The target is amoebiasin-2 from Entamoeba.

Target sequence: MKQFIFFALLCTSTYAAIHILTEKEDHATLHISFNDLIKIQLRTNPSTGYAWNIEYPTDTFSLSQDTIKAEPHPSGMVGFPSIREIQLKPLKVGTTTIKLGYSRPWEKGKEPLRSLTYSVVIR

Starting nanobody, numbered sequentially along the chain: QLQLVESGGGLVQAGGSMRLSCAASGSLSIYWDGWHRQAPGKQRELVAAIFAEATHYDDSVKGRFTISRDNTKNTVYLQMNSLKVEDTAVYYCARRRLSRGGKVYWGQGTQVTVSS

Structure prediction before any mutation:
């Protein structure tokens, strides 16, 4: 209680907390309040044809950002990894899951190279 | 709202070449593009796909077809060389979103007919 109030007062505004999810949080359970945001940050290398595909209940979340940002790298390098950033905003309270698969879009029926699952409790 | 418009189809002699274009209006942040075809009595099948710099081709068209993209024109191309009668089909361009289950947006299709 005291630290949350202190943090909010020091920021001099009432704004959403942003919860970061990476590959490290696979199978974790995230507890958020309704006004918070989720930001998923995942390494990707589009030059390989692999891409993250995200599944989430559209009645529970809206997609507010979806971008790919290059990581810093030496000039002239090709094939260097990037970061896919996906931001979700809760639309209702409850417990739900977000699932991602890392696959090539044209390889239908093939198991994803990586799969992630996040459990989210929205209060 | 995303619209895809194909052009460039028509009649061509076997062994000939043809270039299809797919102009997109609107944009998605993250997507891949593809060409599909549907021959009479067959299911629609993926012919070529492009995502960033990566490309993929069906085995039946490798070495004869080339997919490319011009980002300044928001346009995707399919260059078809050494055409065969078996390439006769309606060709559809498609753009796939990488969120919410990868929704696919389709063009209306353009007929390609290869005569012997």

All structures and outcomes described here were computed rather than measured.

## Mutant 1

The short version for p.Leu98Glu+p.Arg100Tyr: binding was predicted to worsen. In CDR3 of the parent sequence, Leu98 lay against target Ala51, while Arg100 made a backbone hydrogen bond with target Ile54. The mutant could not be placed reliably on the target, so its contacts offered no explanation.

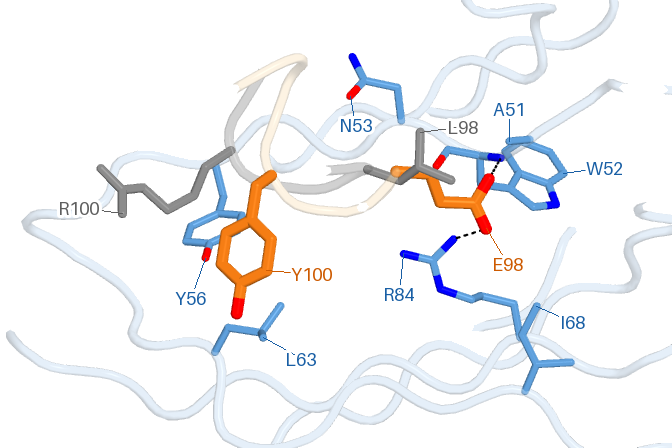
Substitutions p.Leu98Glu+p.Arg100Tyr with target Ala51, Tyr56 and Arg84, with old side chains gray, new ones orange and target residues blue. In every panel, a dashed line is a polar contact in that particular model; only those that persist from model to model count as bonds in the text.

## Mutant 2

When p.Ala54Gln was introduced, the modelled complex was weaker. This CDR2 alanine had grazed the target's Pro46–Gly49 stretch and Trp106. Glutamine may have been too long for the space, but there was no trustworthy pose to check.

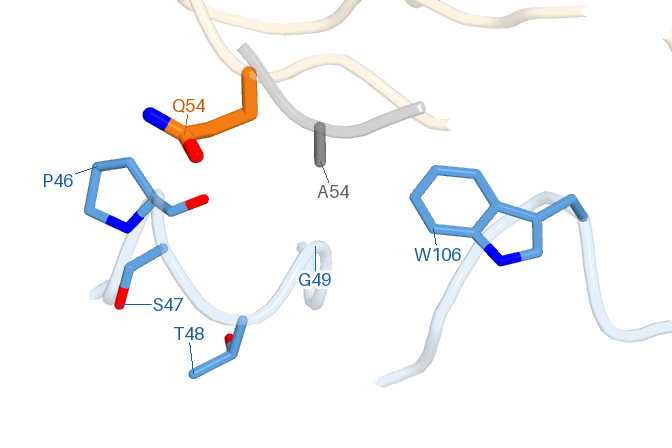
Substitution p.Ala54Gln with target Pro46–Gly49 and Trp106.

## Mutant 3

Once p.Ala52Leu was in place, the nanobody was predicted to bind much as before. The longer CDR2 side chain kept target Pro46 and reached Ile68, but binder Phe51 lost its packing against that proline, possibly cancelling the gain.

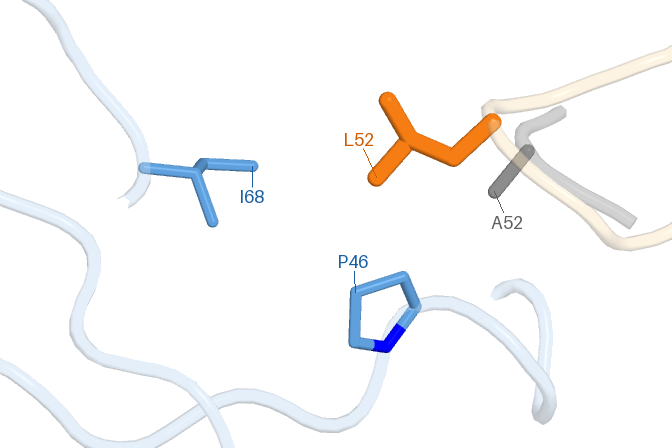
Substitution p.Ala52Leu with target Pro46 and Ile68.

## Mutant 4

For p.His56Phe, the prediction was essentially no change. Either ring at this CDR2 position rested against target Trp106, suggesting that histidine's polar nitrogens contributed little.

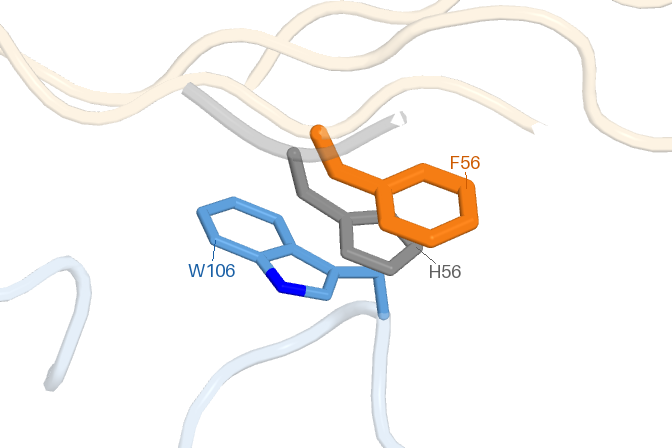
Substitution p.His56Phe with target Trp106.

## Mutant 5

When p.Ser99Ile was introduced, computed binding was about the same. Like serine, this CDR3 isoleucine only skimmed target Asn53, Ile54 and Leu63, so its added hydrophobic surface apparently went unused. Binder Leu98 lost its backbone hydrogen bond to target Arg84 without evident cost.

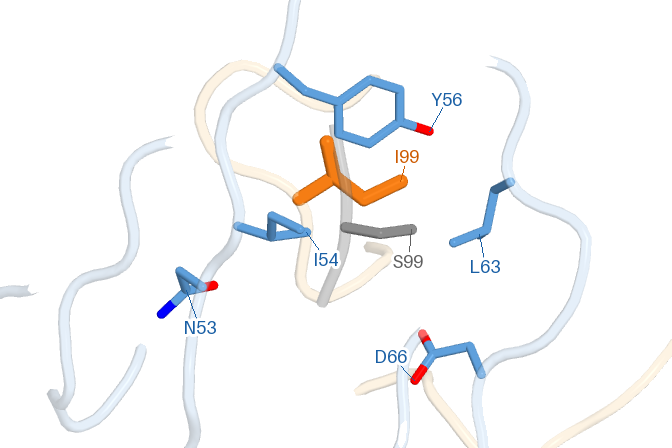
Substitution p.Ser99Ile with target Asn53, Ile54 and Leu63.

## Mutant 6

Once it carried p.Ile30Leu+p.Gly102Tyr, the nanobody was expected to bind about as before. In CDR1, Leu30 kept target Ile68 and Arg84 but gave up Asp66 and Thr67. In CDR3, Tyr102 made only glancing contact. Binder Arg96 gained a hydrogen bond to target Asn53 while binder Arg100 lost its bond to target Ile54, perhaps an even exchange.

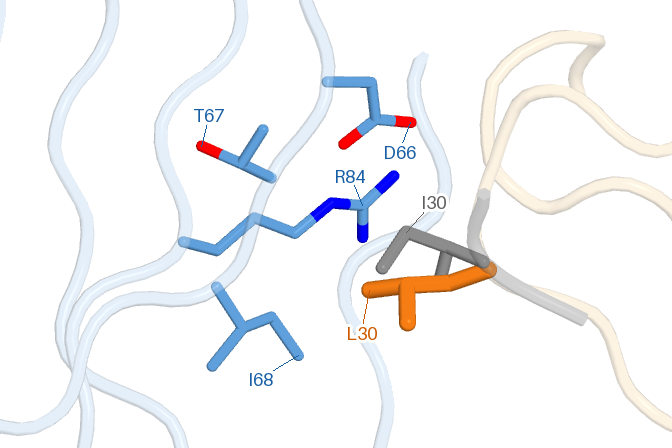
Substitution p.Ile30Leu with target Asp66, Thr67, Ile68 and Arg84.

## Mutant 7

In brief, p.Ala52Thr left predicted binding about level. Threonine retained the packing against target Pro46 and added a hydrogen bond to its backbone. Such a bond may merely repay the cost of stripping water from the hydroxyl.

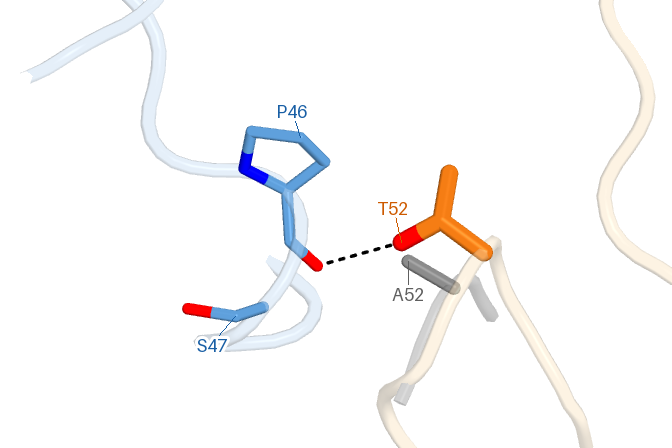
Substitution p.Ala52Thr with target Pro46 and Ser47.

## Mutant 8

When p.Arg100Gly was introduced, the modelled complex was far tighter, and this became the parent sequence. Glycine gave up arginine's packing against target Tyr56 and Thr58 but preserved the backbone pairing with Ile54, on a target strand. Over in CDR1, Ser29 and the backbone of Ile30 gained hydrogen bonds to target Asp66. The useful part of residue 100 thus seemed to be its main chain, and removing the side chain may have let both loops settle better.

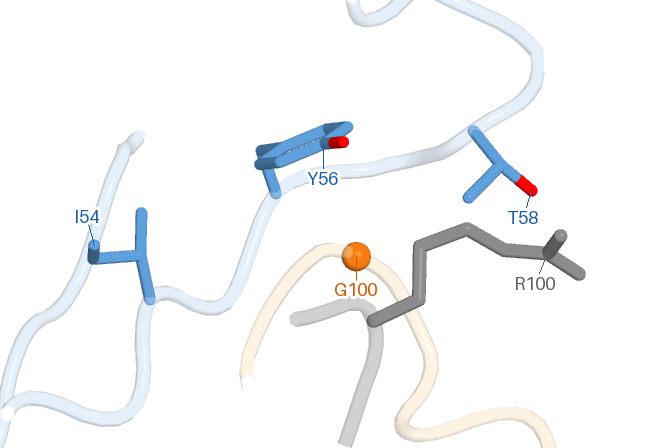
Substitution p.Arg100Gly with target Ile54, Tyr56 and Thr58.

## Mutant 9

Once p.Ile30Asn+p.Gly100Leu was in place, the nanobody was predicted to bind far more loosely. Binder Asn30 hydrogen-bonded to target Asp66, but neighbouring Ser29 stopped doing so. Binder Leu100 lay against target Tyr56 and Thr58, as arginine had. Renewed bulk there, or a polar amide replacing the well-packed isoleucine, could have been responsible.

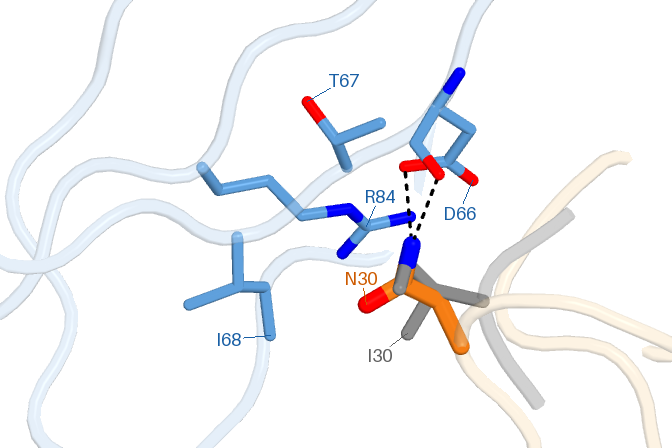
Substitution p.Ile30Asn with target Asp66, Ile68 and Arg84.

## Mutant 10

The short version for p.Ser29Arg+p.Trp32Tyr: worse predicted binding. In CDR1, Arg29 lost serine's hydrogen bond to target Asp66 and found no stable partner, despite its complementary charge. Binder Tyr32 kept target Pro105 and Trp106 and added hydrogen bonds to the target backbone at Gly49 and Ser103. These apparently did not compensate, although neither substitution was isolated.

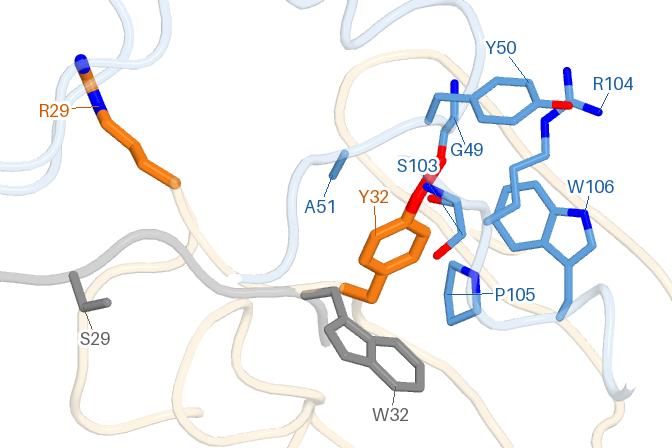
Substitutions p.Ser29Arg+p.Trp32Tyr with target Gly49, Ser103, Pro105 and Trp106.

## Mutant 11

When p.Gly101Leu was introduced, the computed complex was tighter, and the substitution joined the parent sequence. Glycine had hardly reached target Thr58, whereas leucine packed against it. Binder Gly100 also gained a backbone hydrogen bond with target Tyr56. Threonine's methyl group offers leucine a small nonpolar surface, and that contact may have steadied the adjacent main-chain pairing.

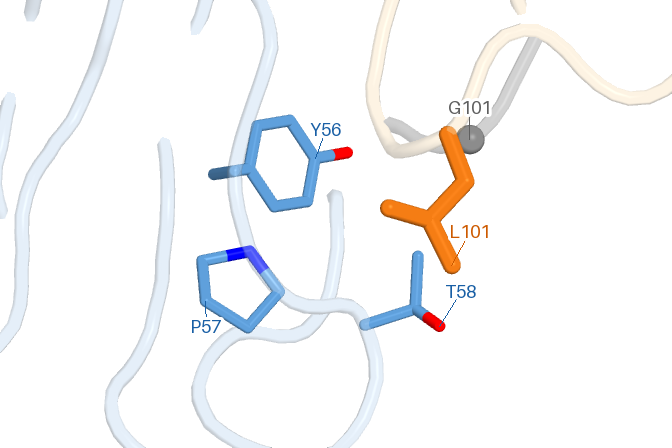
Substitution p.Gly101Leu with target Tyr56, Pro57 and Thr58.

## Mutant 12

Once it carried p.Ser29Pro+p.Phe51Tyr, the nanobody was predicted to bind more tightly, and both substitutions were kept. Binder Ser29 by then only brushed target Leu63 and Asp66, whereas proline packed against both and may have stiffened CDR1. Binder Tyr51 retained phenylalanine's target partners, Pro46, Gly49, Ala51 and Trp106. The visible gain lay at the proline, but the credit could not be divided.

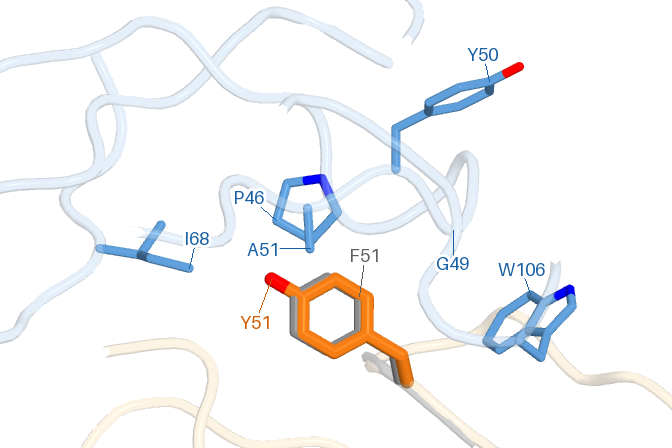
Substitution p.Phe51Tyr with target Pro46, Gly49, Ala51 and Trp106.

## Mutant 13

For p.Tyr51Glu+p.Gly100Leu, the prediction was far worse binding. No dependable pose emerged, leaving only the parent sequence's contacts to reason from. A carboxylate would probably suit the largely nonpolar patch under binder Tyr51 poorly, and leucine again put bulk where CDR3 paired with the target backbone.

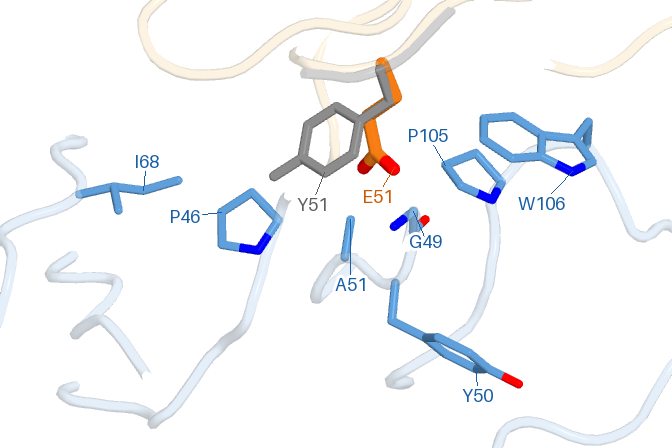
Substitution p.Tyr51Glu, laid onto the parent sequence's pose, with target Pro46, Gly49, Ala51 and Trp106.

## Mutant 14

When p.Thr55Met+p.Ser99Tyr was introduced, the modelled complex was much weaker. Binder Thr55 had only grazed target Trp106, and methionine made no lasting contact. Binder Tyr99 packed against target Ile54 and Leu63, but binder Pro29 came off that leucine. Hydrogen bonds from binder Ile30 to target Asp66 and binder Arg97 to target Tyr56 also disappeared. The large ring may have displaced more useful contacts than it made.

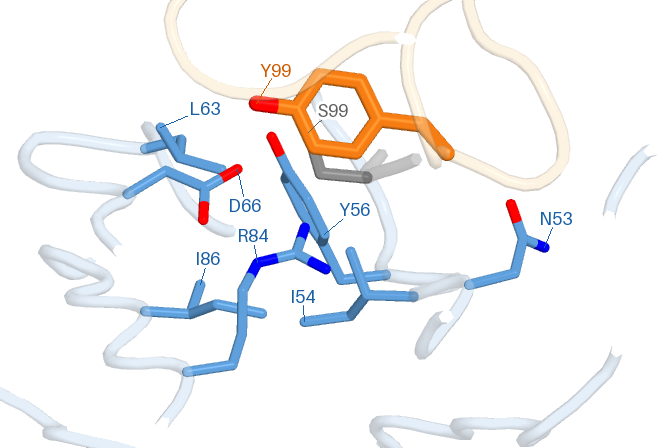
Substitution p.Ser99Tyr with target Asn53, Ile54 and Leu63.

## Mutant 15

Once p.Ala52Ile was in place, the nanobody was expected to bind much as before. Isoleucine sat against target Pro46 as alanine had, while binder Ala54 and Leu98 lost packing against target Trp106 and Pro105, respectively. As with leucine and threonine, extra size brought no net benefit.

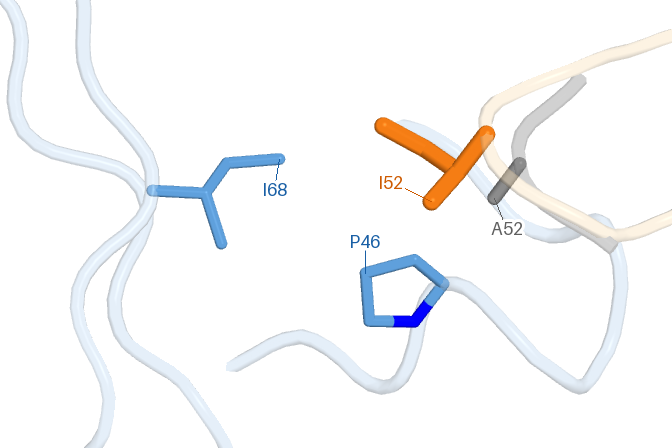
Substitution p.Ala52Ile with target Pro46 and Ile68.

## Mutant 16

In brief, p.Leu98His+p.Leu101Gly made predicted binding far worse. Binder His98 retained target Pro105 and Arg84 but lost the backbone pairing with Ile54, and binder Gly101 no longer packed against target Thr58. Several CDR1 contacts went too. Undoing the favorable Leu101 substitution probably contributed, while histidine's share remained uncertain.

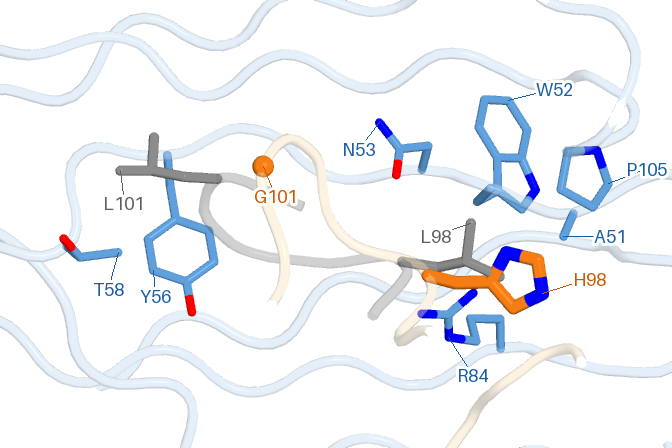
Substitutions p.Leu98His+p.Leu101Gly with target Ala51, Thr58, Arg84 and Pro105.

## Mutant 17

When p.His56Phe+p.Gly100Asn was introduced, the computed complex was far weaker. Binder Phe56 stayed on target Trp106. Binder Asn100 kept the pairing with target Ile54, but met target Tyr56 with its side chain instead of its backbone. Binder Ile30 and Arg97 lost their hydrogen bonds to the target. Since p.His56Phe alone had been neutral in an earlier parent sequence, losing glycine was the likelier cause.

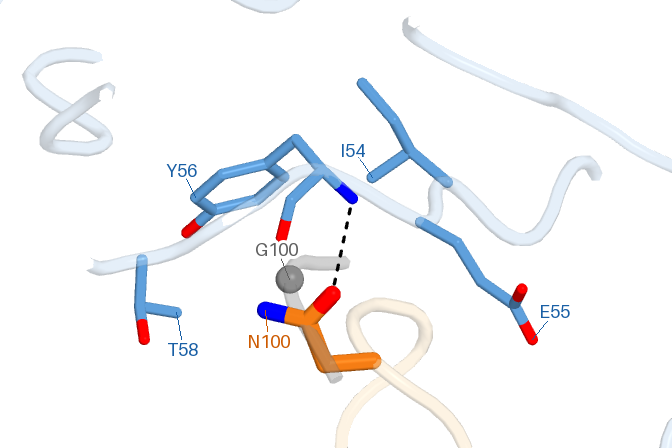
Substitution p.Gly100Asn with target Ile54, Tyr56 and Thr58.

## Mutant 18

Once it carried p.Glu53Tyr, the nanobody was predicted to bind about as before. This CDR2 glutamate had only skirted target Pro46 and Ser47, and tyrosine found no consistent contact, as might be expected at the rim of an interface.

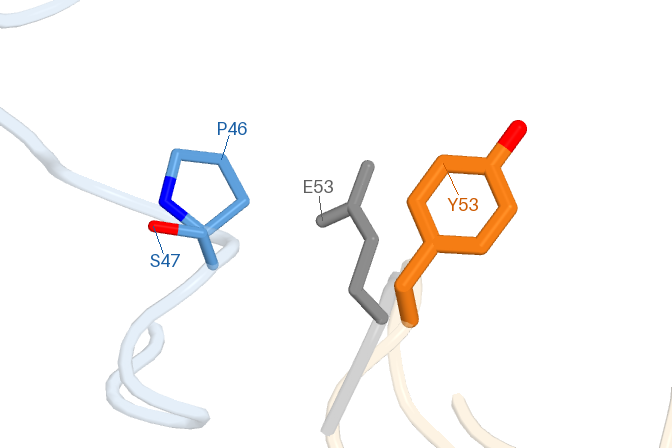
Substitution p.Glu53Tyr with target Pro46 and Ser47.

## Mutant 19

The short version for p.His56Phe, alone in the current parent sequence: no appreciable predicted change. The ring again lay against target Trp106. This pointed more firmly to p.Gly100Asn as the damaging substitution in mutant 17.

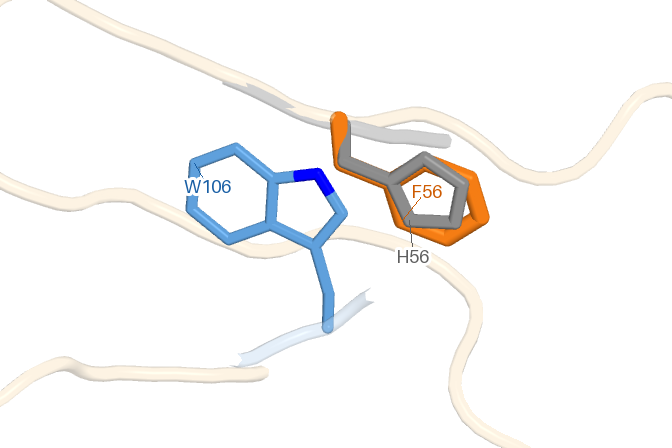
Substitution p.His56Phe with target Trp106.

## The best design

Mutant 12 was the best overall. It carried p.Ser29Pro+p.Phe51Tyr+p.Arg100Gly+p.Gly101Leu and was predicted to bind far better than the starting nanobody, through a confidently modelled interface.

Final sequence: QLQLVESGGGLVQAGGSMRLSCAASGSLPIYWDGWHRQAPGKQRELVAAIYAEATHYDDSVKGRFTISRDNTKNTVYLQMNSLKVEDTAVYYCARRRLSGLGKVYWGQGTQVTVSS

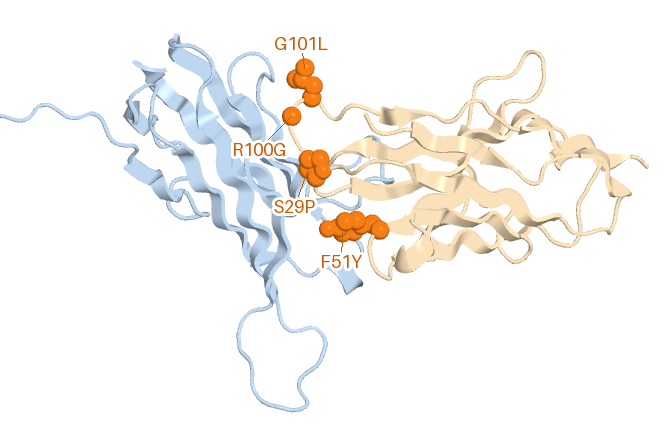
The final complex, with the target pale blue, the binder pale orange and side chains that differ from the start as orange spheres.

## What the target wants

The predictions favored a CDR3 that paired its main chain with target Ile54 and Tyr56. Glycine at binder position 100 was the clearest preference, as every alternative fared worse, alone or in combination. Next to it, Leu101 supplied hydrophobic packing against target Thr58. Binder Leu98 engaged target Ile54, Arg84 and Pro105, and binder Arg97 hydrogen-bonded to target Tyr56.

In CDR1, the favored design placed compact nonpolar residues, Pro29 and Ile30, against the target strands bearing Leu63, Asp66, Ile68 and Arg84. Around target Trp106 it gathered the binder rings Trp32, Tyr51 and His56, along with the aliphatic Leu46, Ala49 and Ala54. Phenylalanine served equally at binder position 56, and enlarging 52 or 53 gained nothing.

The predictions argued against glutamine at binder position 54 and, less firmly because they came in pairs, against charge at 29, 51 or 98 and a bulky ring at 99. Added local contacts did not pay when they came at the expense of the backbone hydrogen bonds anchoring CDR1 and CDR3.